# An antibody Fv against a monooxygenase family protein from Halobacteriales

Target sequence: MIVVANRFDVDDEHSAAFVEQFKETSDHLTEHEGFRGFKVLTPEKADTHVSLTFWRSRDDFDAWVNSEDFAEAHEGDSLSDMMNAHPELEIHEVAFERESTEVIPTAE

Starting antibody Fv: VH: EVQLVESGGGLVQPGGSLRLSCAASGFTVSNHKIHWVRQAPGKGLEWVASIKLSKGSIYYADSVKGRFTISADTSKNTAYLQMNSLRAEDTAVYYCARESLGSMGIFYTPYWGQGTLVTVSS VL: DIQMTQSPSSLSASVGDRVTITCRASQSVGSNLAWYQQKPGKAPKLLIYSASLRLSGVPSRFSGSRSGTDFTLTISSLQPEDFATYYCQQYKSYPWTFGQGTKVEIK

In silico complex, binder last:
């Protein structure tokens, strides 16, 4: 399992629009083989906004990057208006993970 | 299909001027960063200037600052490089390129034109 | 400004050889590093971006890697169409800077 982190230098005034952009454009990810999750992070005590994509394998991520859905998502360039620099892309292999044993009550 | 076509190169004397055009098709020029990159004969690649029209961001290499002006015209879907006070060292093939950053923020620069030759010589 | 020192400046190789080209950045560029192939009279062609991501349609024999500020382009089994000049480019910050190029020639 891998995590792809992309780190963005976004001014506070653009934070809400930045998050909204990802909500609008990430829906296609749910249909890709090996996709495991997507999170957009805003800084609480940090310098950057972060997108995290979770993949079963590096090959699954590479297949998405080479897909038509990826190409379509990259025809616009509205994110660059919200950023002060090119993003920093990081790819990490999950070496270990641990899940909570807490039982979460079902909301009604 | 995304395409970029440069034009406007030619032979010019030192101190002269030229305007290069980068005609875009398959995308709207105001929506993307456009770059000019040059290559002197037998030499490597050198970045010259960049524009993002929708943000109004413009960047120049120190070697051309004050002499070159990058611009774009949405109605003609074309980017321009106005080159003034040309010098012999400006002799190069000039390429325009478009980056892809998109809504997912993964950057790459896959789209390049064929280049246009500028020769600055007496 | 970030300087990109590329080596070797040229090399001779045979079809089927493994070819390795390196670039060193004068300061950290993170993963903001691309590799281009250029043939005479043609525009540069993007091969690798983000240090290790291969562009769609680029053969799998091309790979990129990073160790700190050192970057490597590897061609695992050289083909006749791979004889070209290769450039690295950092895009962390303006001015964008390129390595001086590596000419790969037929032996």
């Amino acid at each position: 399992m891998i995590v792809v982190a992309n780190r963005f230098d976004v001014d506070d005034e653009h934070s809400a629009a930045f998050v909204e952009q990802f909500k609008e454009t990430s829906d296609h990810l749910t249909e890709h083989e090996g996709f495991r999750g997507f999170k957009v992070l805003t800084p609480e005590k940090a310098d950057t906004h972060v997108s995290l994509t979770f993949w079963r394998s590096r090959d699954d991520f590479d297949a998405w990057v080479n897909s038509e859905d990826f190409a379509e998502a990259h025809e616009g360039d509205s994110l660059s208006d919200m950023m002060n620099a090119h993003p920093e892309l990081e790819i990490h292999e999950v070496a270990f993970e641990r899940e909570s044993t807490e039982v979460i009550p079902t909301a009604e | 299909e995304v395409q970029l076509v440069e034009s406007g190169g030619g032979l010019v004397q030192p101190g002269g001027s030229l305007r290069l055009s980068c005609a875009a098709s398959g995308f709207t020029v105001s929506n993307h960063k456009i770059h000019w990159v040059r290559q002197a004969p037998g030499k490597g690649l050198e970045w010259v200037a960049s524009i993002k029209l929708s943000k109004g961001s413009i960047y120049y290499a120190d070697s051309v600052k004050g002499r070159f002006t990058i611009s774009a015209d949405t109605s003609k879907n074309t980017a321009y490089l106005q080159m003034n006070s040309l010098r012999a060292e400006d002799t190069a093939v000039y390429y325009c390129a478009r980056e892809s950053l998109g809504s997912m923020g993964i950057f790459y620069t896959p789209y390049w034109g064929q280049g246009t030759l500028v020769t600055v010589s007496s | 400004d970030i300087q990109m020192t590329q080596s070797p400046s040229s090399l001779s190789a045979s079809v089927g050889d493994r070819v390795t080209i390196t670039c060193r950045a004068s300061q950290s560029v993170g993963s903001n590093l691309a590799w281009y192939q250029q043939k005479p009279g043609k525009a540069p062609k993007l091969l690798i971006y983000s240090a290790s991501l291969r562009l769609s349609g680029v053969p799998s024999r091309f790979s990129g890697s990073r160790s700190g500020t050192d970057f490597t382009l590897t061609i695992s089994s050289l083909q006749p169409e791979d004889f070209a000049t290769y450039y690295c480019q950092q895009y962390k910050s303006y001015p964008w800077t390129f390595g001086q190029g590596t000419k790969v020639e037929i032996k």

The target was an antibiotic biosynthesis monooxygenase family protein. The starting Fv covered a helical stretch around F70 and H74, an acidic region around D77 and D81, and the loop and strand running from H86 to L89. CDR-H3 lay in the middle, with CDR-H2 beside D81 and the light chain along the strand and the helix bearing R58 and F61.

All structures were predicted, and all binding outcomes were computed from them rather than measured. Binder residues carry H: or L: for the heavy or light chain and are numbered sequentially, not by an antibody scheme. Target residues have no prefix. Each variant was built from, and compared with, the best design up to that point, called the reference.

## The segment from H86 to L89

The first variant combined L:S31->W, L:S50->R and L:Y94->F. L:S31 had hydrogen-bonded to the L89 backbone, L:S50 had rested against L89, and L:Y94 had only grazed H86. The variant was predicted to bind much more weakly than the reference, and it could not be placed reliably on the target. Two large side chains may have overcrowded the space beside L89, though no single replacement could be blamed.

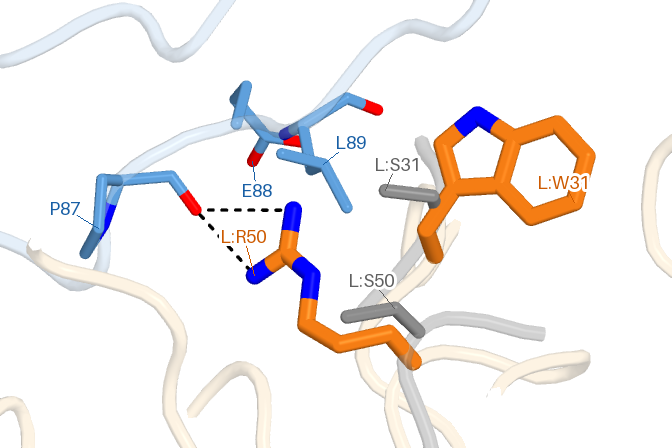
L:S50->R and L:S31->W near P87, E88 and L89, with old side chains in gray, new ones in orange and target residues in blue. Each close-up shows one of several predicted models, with close polar atoms joined by dashes; the discussion ignores those that don't recur across predictions.

H:F107->L replaced an aromatic ring in CDR-H3 that had leaned on H86. Incorporating it was expected to boost affinity, and this variant became the reference. Leucine still touched H86, while H:E99 lost its hydrogen bond to that histidine. An aliphatic side chain could apparently serve here, but these contacts did not explain the gain.

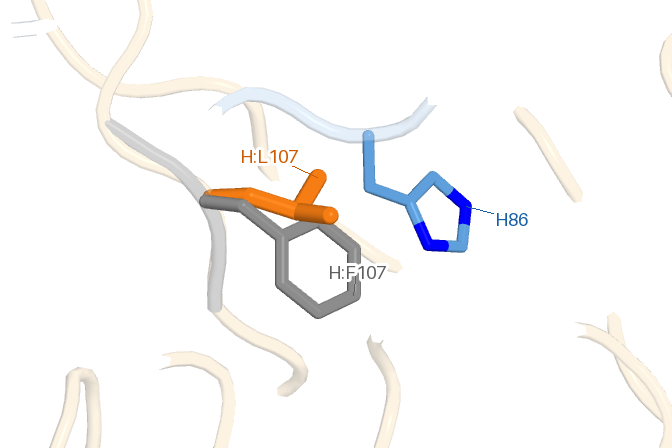
H:F107->L beside H86.

## CDR-H3 and neighbouring light-chain residues

H:L101->K, H:G105->A and L:L53->P came together. In the reference, H:L101 lay against D77 and L79, the H:G105 backbone hydrogen-bonded to N6, and L:L53 touched F61. For predicted binding, the combination was severely detrimental. No dependable complex emerged. A charge in place of a packing leucine, a methyl group on a flexible glycine and a proline in CDR-L2 were all plausible causes, and their effects could not be separated.

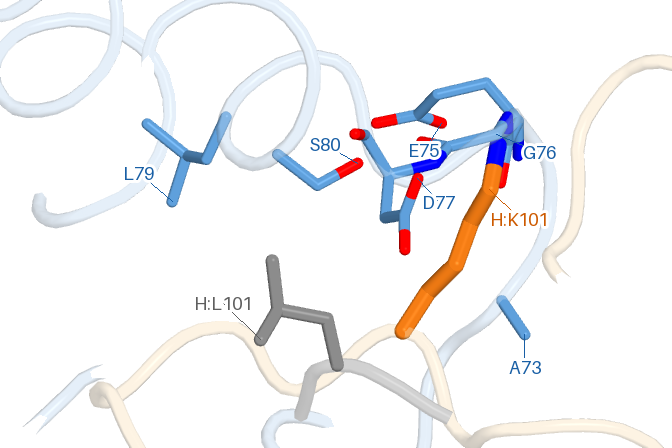
H:L101->K near D77, L79 and S80, with the variant laid onto the earlier design's pose.

H:S103->L enlarged a residue that had touched F70 and shared a backbone-to-backbone hydrogen bond with it. Its modelled effect on binding was to reduce it, so the reference stood. Leucine met T25, A73 and D77 instead, the backbone bond moved to A73, and H:L101 lost contact with D77. The larger side chain probably could not fit where serine had sat and shifted the loop tip.

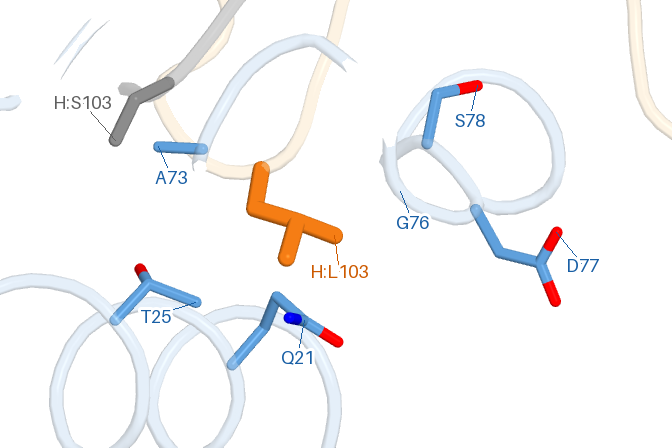
H:S103->L near T25, A73 and D77, with the old binder laid onto the new pose.

L:Y91->F removed the hydroxyl from a CDR-L3 residue whose backbone hydrogen-bonded to H86. This variant was predicted to bind more weakly than the reference and was dropped. The backbone bond survived, but H:Y108 lost its contact with F70. A polar group at L:91 may have helped position the neighbouring CDR-H3, an indirect role that its own target contact would not reveal.

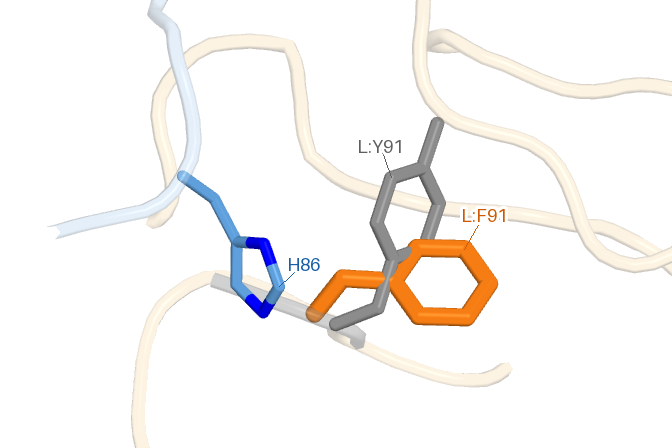
L:Y91->F beside H86.

## The acidic patch and the adjoining surface

The next variant joined H:S54->R, L:Y91->E and H:L107->F, which restored the original phenylalanine. H:S54 had scarcely reached D81, the L:Y91 backbone had bonded to H86, and H:L107 had rested on H86. Incorporating the three was computed to raise affinity, and all passed into the new reference.

H:R54 formed a salt bridge with D81 and a hydrogen bond to the D77 backbone. H:F107 covered both H86 and P87, and L:E91 kept the backbone bond. H:K55 gained a bond to the D81 backbone and H:E99 regained its bond to H86, while H:L101 left D77 and H:I106 left W64. A long, positive side chain suited this acidic surface, making arginine an attractive explanation, but its contribution was never isolated.

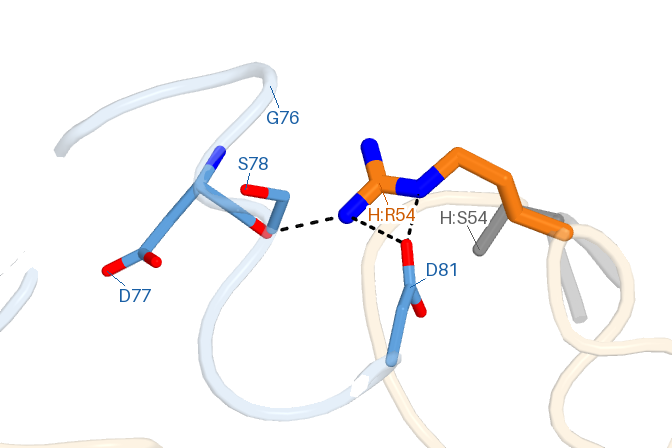
H:S54->R near D77, S78 and D81.

H:S103->A, H:F107->L and L:L53->N were then combined. H:S103 had nestled against W64 and F70, with a backbone bond to F70. H:F107 had covered H86 and P87, and L:L53 had touched F61 and L89. As far as predicted binding went, the set was highly detrimental and was discarded. The binder had no trustworthy placement. Leucine at H:107 had helped earlier, so suspicion fell more on the lost serine hydroxyl or on a polar asparagine facing hydrophobic residues, although the background had also changed.

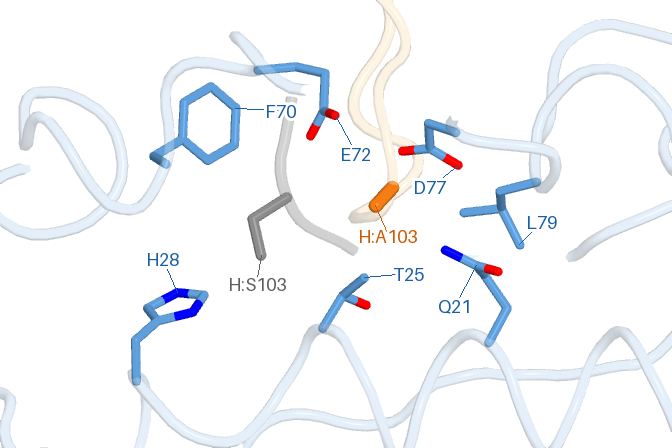
H:S103->A near T25, F70 and D77, with the variant laid onto the earlier design's pose.

H:L101->N exchanged a leucine lying against L79, S80 and M83 for a polar residue of similar size. What it did to modelled binding was reduce it sharply, leaving the reference in place. Asparagine touched only S78. H:S103 lost its hold on F70 and H:K55 its bond to the D81 backbone, and a new salt bridge from H:R54 to D77 did not compensate. The leucine probably anchored the loop through hydrophobic contact, a reading consistent with the earlier variant that carried lysine here.

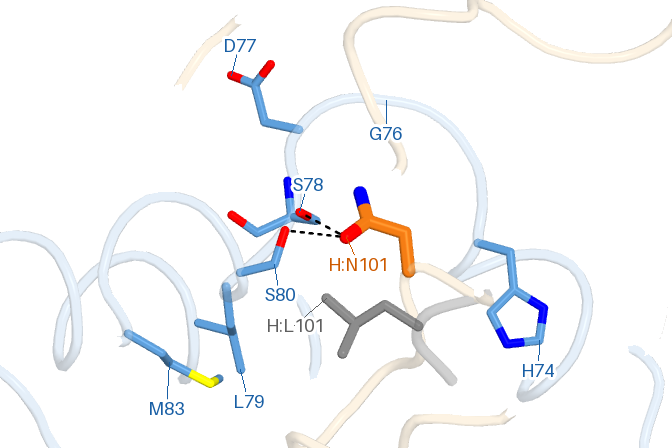
H:L101->N near S78, L79, S80 and M83.

## The CDR1 loops and the base of CDR-H3

H:T28->A, L:S31->K and L:L55->I formed one variant. H:T28 had no persistent target contact, L:S31 bonded to the L89 backbone, and L:L55 only brushed N66. The variant was expected to bind far more weakly than the reference and was not kept.

H:A28 and L:I55 behaved much like their predecessors, but L:K31 lost the hydrogen bond and merely skimmed E88 through I91. The bonds from L:N32 to P87 and from L:S52 to R58 also disappeared. Lysine was therefore the likeliest cause, though not tested alone. Together with the earlier tryptophan, it suggested that this position needed a short side chain able to bond to the strand backbone, even with acidic residues nearby.

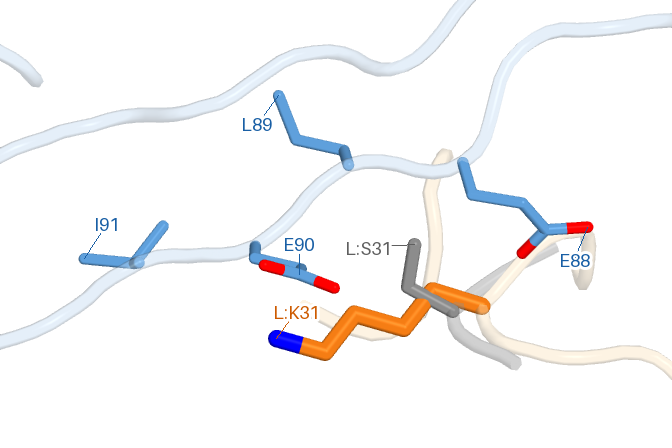
L:S31->K beside E88, L89, E90 and I91.

H:G26->A altered a CDR-H1 residue with no lasting target contact. Incorporating it was predicted to leave affinity essentially unaltered, and glycine was retained. Alanine made no lasting contact either, so the position was probably too distant for a methyl group to matter.

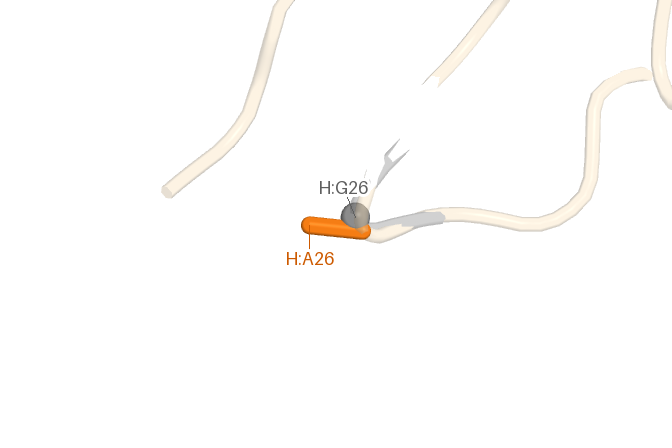
H:G26->A, with no target residue close enough to be drawn.

L:N32->D turned an amide that hydrogen-bonded to the P87 backbone into a carboxylate. For computed binding this was detrimental, and asparagine stayed. The bond vanished, and the new negative charge sat close to E88. Aspartate had nearly the same shape, but it could not donate a hydrogen bond to a backbone carbonyl and was probably repelled by the glutamate.

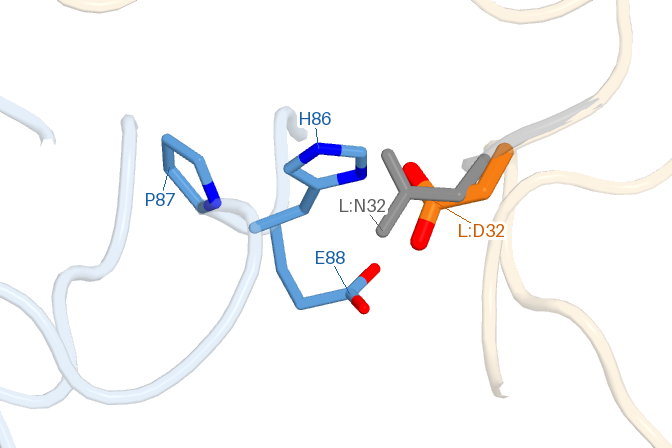
L:N32->D near H86, P87 and E88.

H:Y108->I removed an aromatic ring that had rested on F70. Its predicted effect was to weaken binding, so the reference was unchanged. Isoleucine touched H74 instead. H:S100 gained contacts with H74 and H:L101 with P87, but H:S103 lost F70 and H:M104 lost its backbone bond to N6. The tyrosine ring probably helped hold the whole loop against F70.

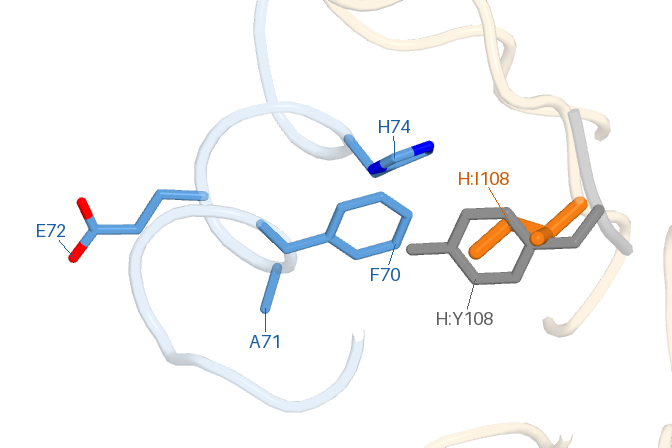
H:Y108->I near F70 and H74.

## Around H86, N66 and the central loop

L:W96->F shrank an aromatic residue in CDR-L3 that lay against H86. The variant was predicted to bind more strongly and became the reference. Phenylalanine kept the contact, while H:K33 gained a hydrogen bond to H86, H:H32 gained one to E75, and H:M104 reached T53. The smaller ring may have let the heavy chain settle more closely around the histidine.

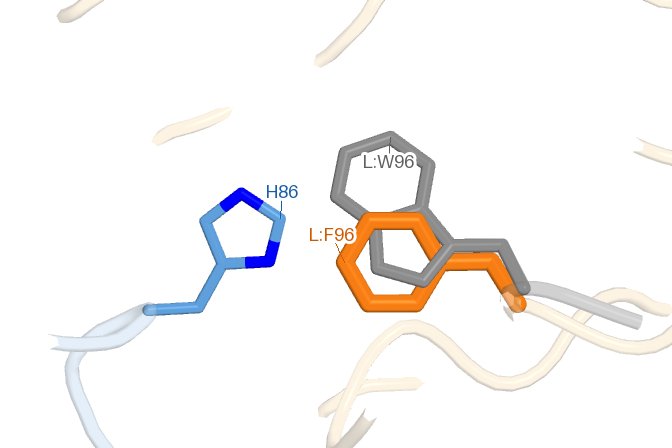
L:W96->F beside H86.

L:S56->Y enlarged a CDR-L2 residue that touched N66 and bonded to it through its own backbone. Incorporating it was expected to make no real difference to affinity, and it was not adopted. Tyrosine preserved both interactions, presumably because the hydrogen bond did not depend on the side chain.

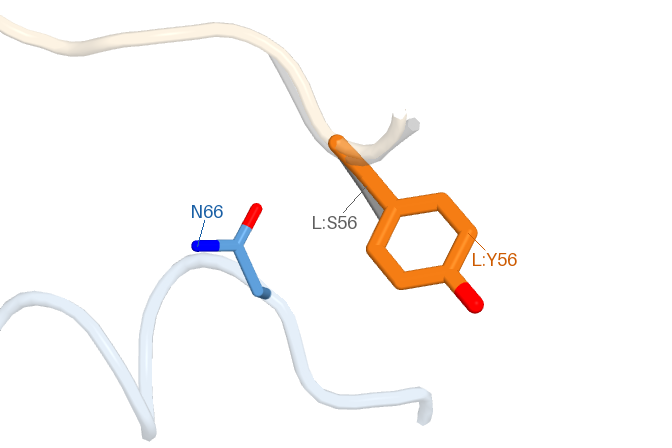
L:S56->Y beside N66.

H:K55->V, H:G102->E and H:G105->N were introduced together. H:K55 had touched D81 and bonded to its backbone, H:G102 had lightly brushed F70, A73 and H74, and the H:G105 backbone had bonded to N6. For modelled binding, the combination was strongly detrimental and was set aside.

Valine still touched D81 but lost the bond. H:E102 reached F70 and A71, and H:N105 kept the N6 bond while meeting F8, L79 and M83. Meanwhile H:K33 lost H86, H:L101 lost H74 and H:S103 lost W64. Polar side chains in hydrophobic surroundings, reduced loop flexibility or the missing positive charge could each have outweighed the new contacts.

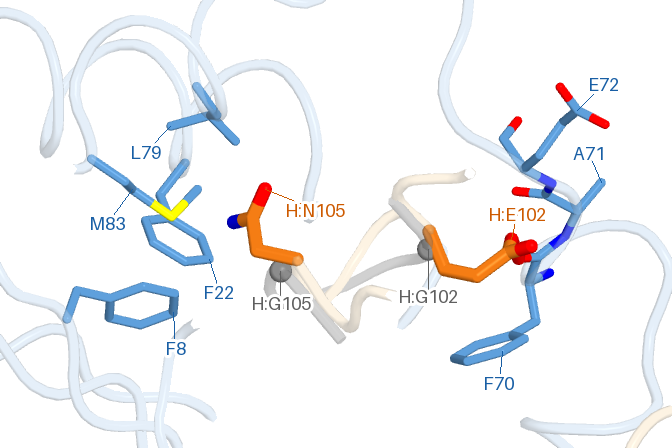
H:G105->N and H:G102->E near F8, F70, A71, L79 and M83.

L:V29->S, L:S52->N and L:S56->R were also combined. L:V29 had barely reached E88, L:S52 had hydrogen-bonded to R58, and L:S56 had touched and bonded to N66. What they did to predicted binding was essentially nothing, and the reference stood. The old contacts persisted, L:R56 added a bond to the N66 backbone, and H:H32 lost its bond to E75. These positions seemed tolerant, although opposing effects could have cancelled.

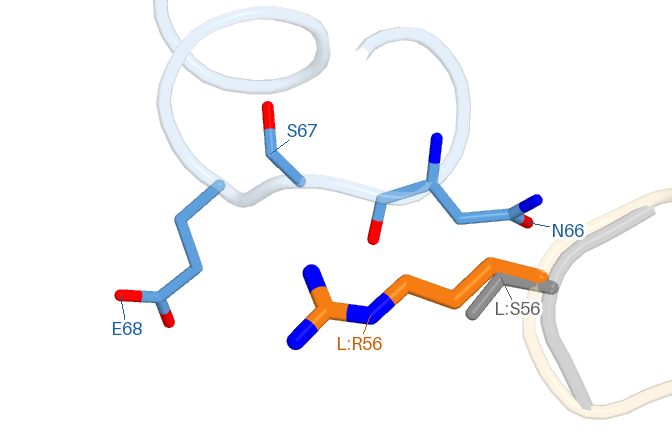
L:S56->R near N66, S67 and E68.

## The whole interface

The best design was the L:W96->F variant, which also carried H:S54->R and L:Y91->E. It was predicted to bind much better than the starting Fv, with a confidently modelled interface.

Its sequence: VH: EVQLVESGGGLVQPGGSLRLSCAASGFTVSNHKIHWVRQAPGKGLEWVASIKLRKGSIYYADSVKGRFTISADTSKNTAYLQMNSLRAEDTAVYYCARESLGSMGIFYTPYWGQGTLVTVSS VL: DIQMTQSPSSLSASVGDRVTITCRASQSVGSNLAWYQQKPGKAPKLLIYSASLRLSGVPSRFSGSRSGTDFTLTISSLQPEDFATYYCQQEKSYPFTFGQGTKVEIK

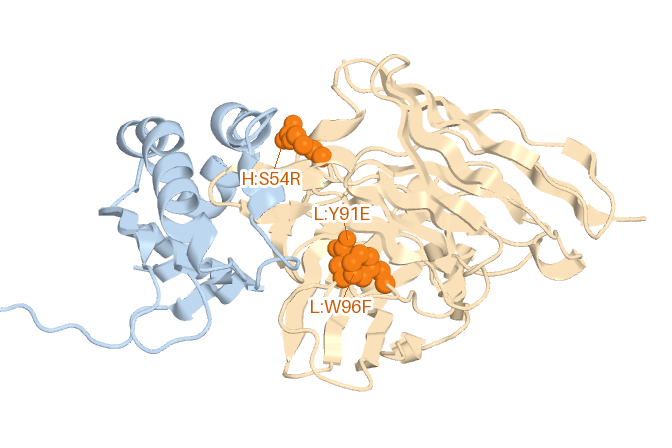
The whole final complex, with the target in pale blue, the binder in pale orange and the side chains that differ from the start as orange spheres.

The predictions favored a CDR-H3 anchored by a hydrophobic leucine at H:101 against L79 and M83, a small serine at H:103 against W64 and F70, and an aromatic ring at H:108 on F70. H:M104 and H:G105 bonded to N6 through their backbones, and H:I106 lay against F61, F70 and L89. Around D81, the favored design presented positive side chains at H:52, H:54 and H:55. Around H86, it offered hydrogen bonds from H:K33, H:E99 and the L:E91 backbone, a hydrophobic residue at H:107, and phenylalanine rather than tryptophan at L:96.

Along P87 to L89, the predictions favored short, neutral hydrogen-bond donors at L:31 and L:32, with leucine at L:53 covering F61 and L89. H:26 and L:56 tolerated the replacements tried. The predictions argued against a polar residue at H:101, bulk at H:103, loss of the ring at H:108, phenylalanine at L:91 and a negative charge at L:32 beside E88. Less certainly, because the evidence came from combined replacements, they also disfavored enlarging L:31 or the CDR-H3 glycines and replacing L:L53.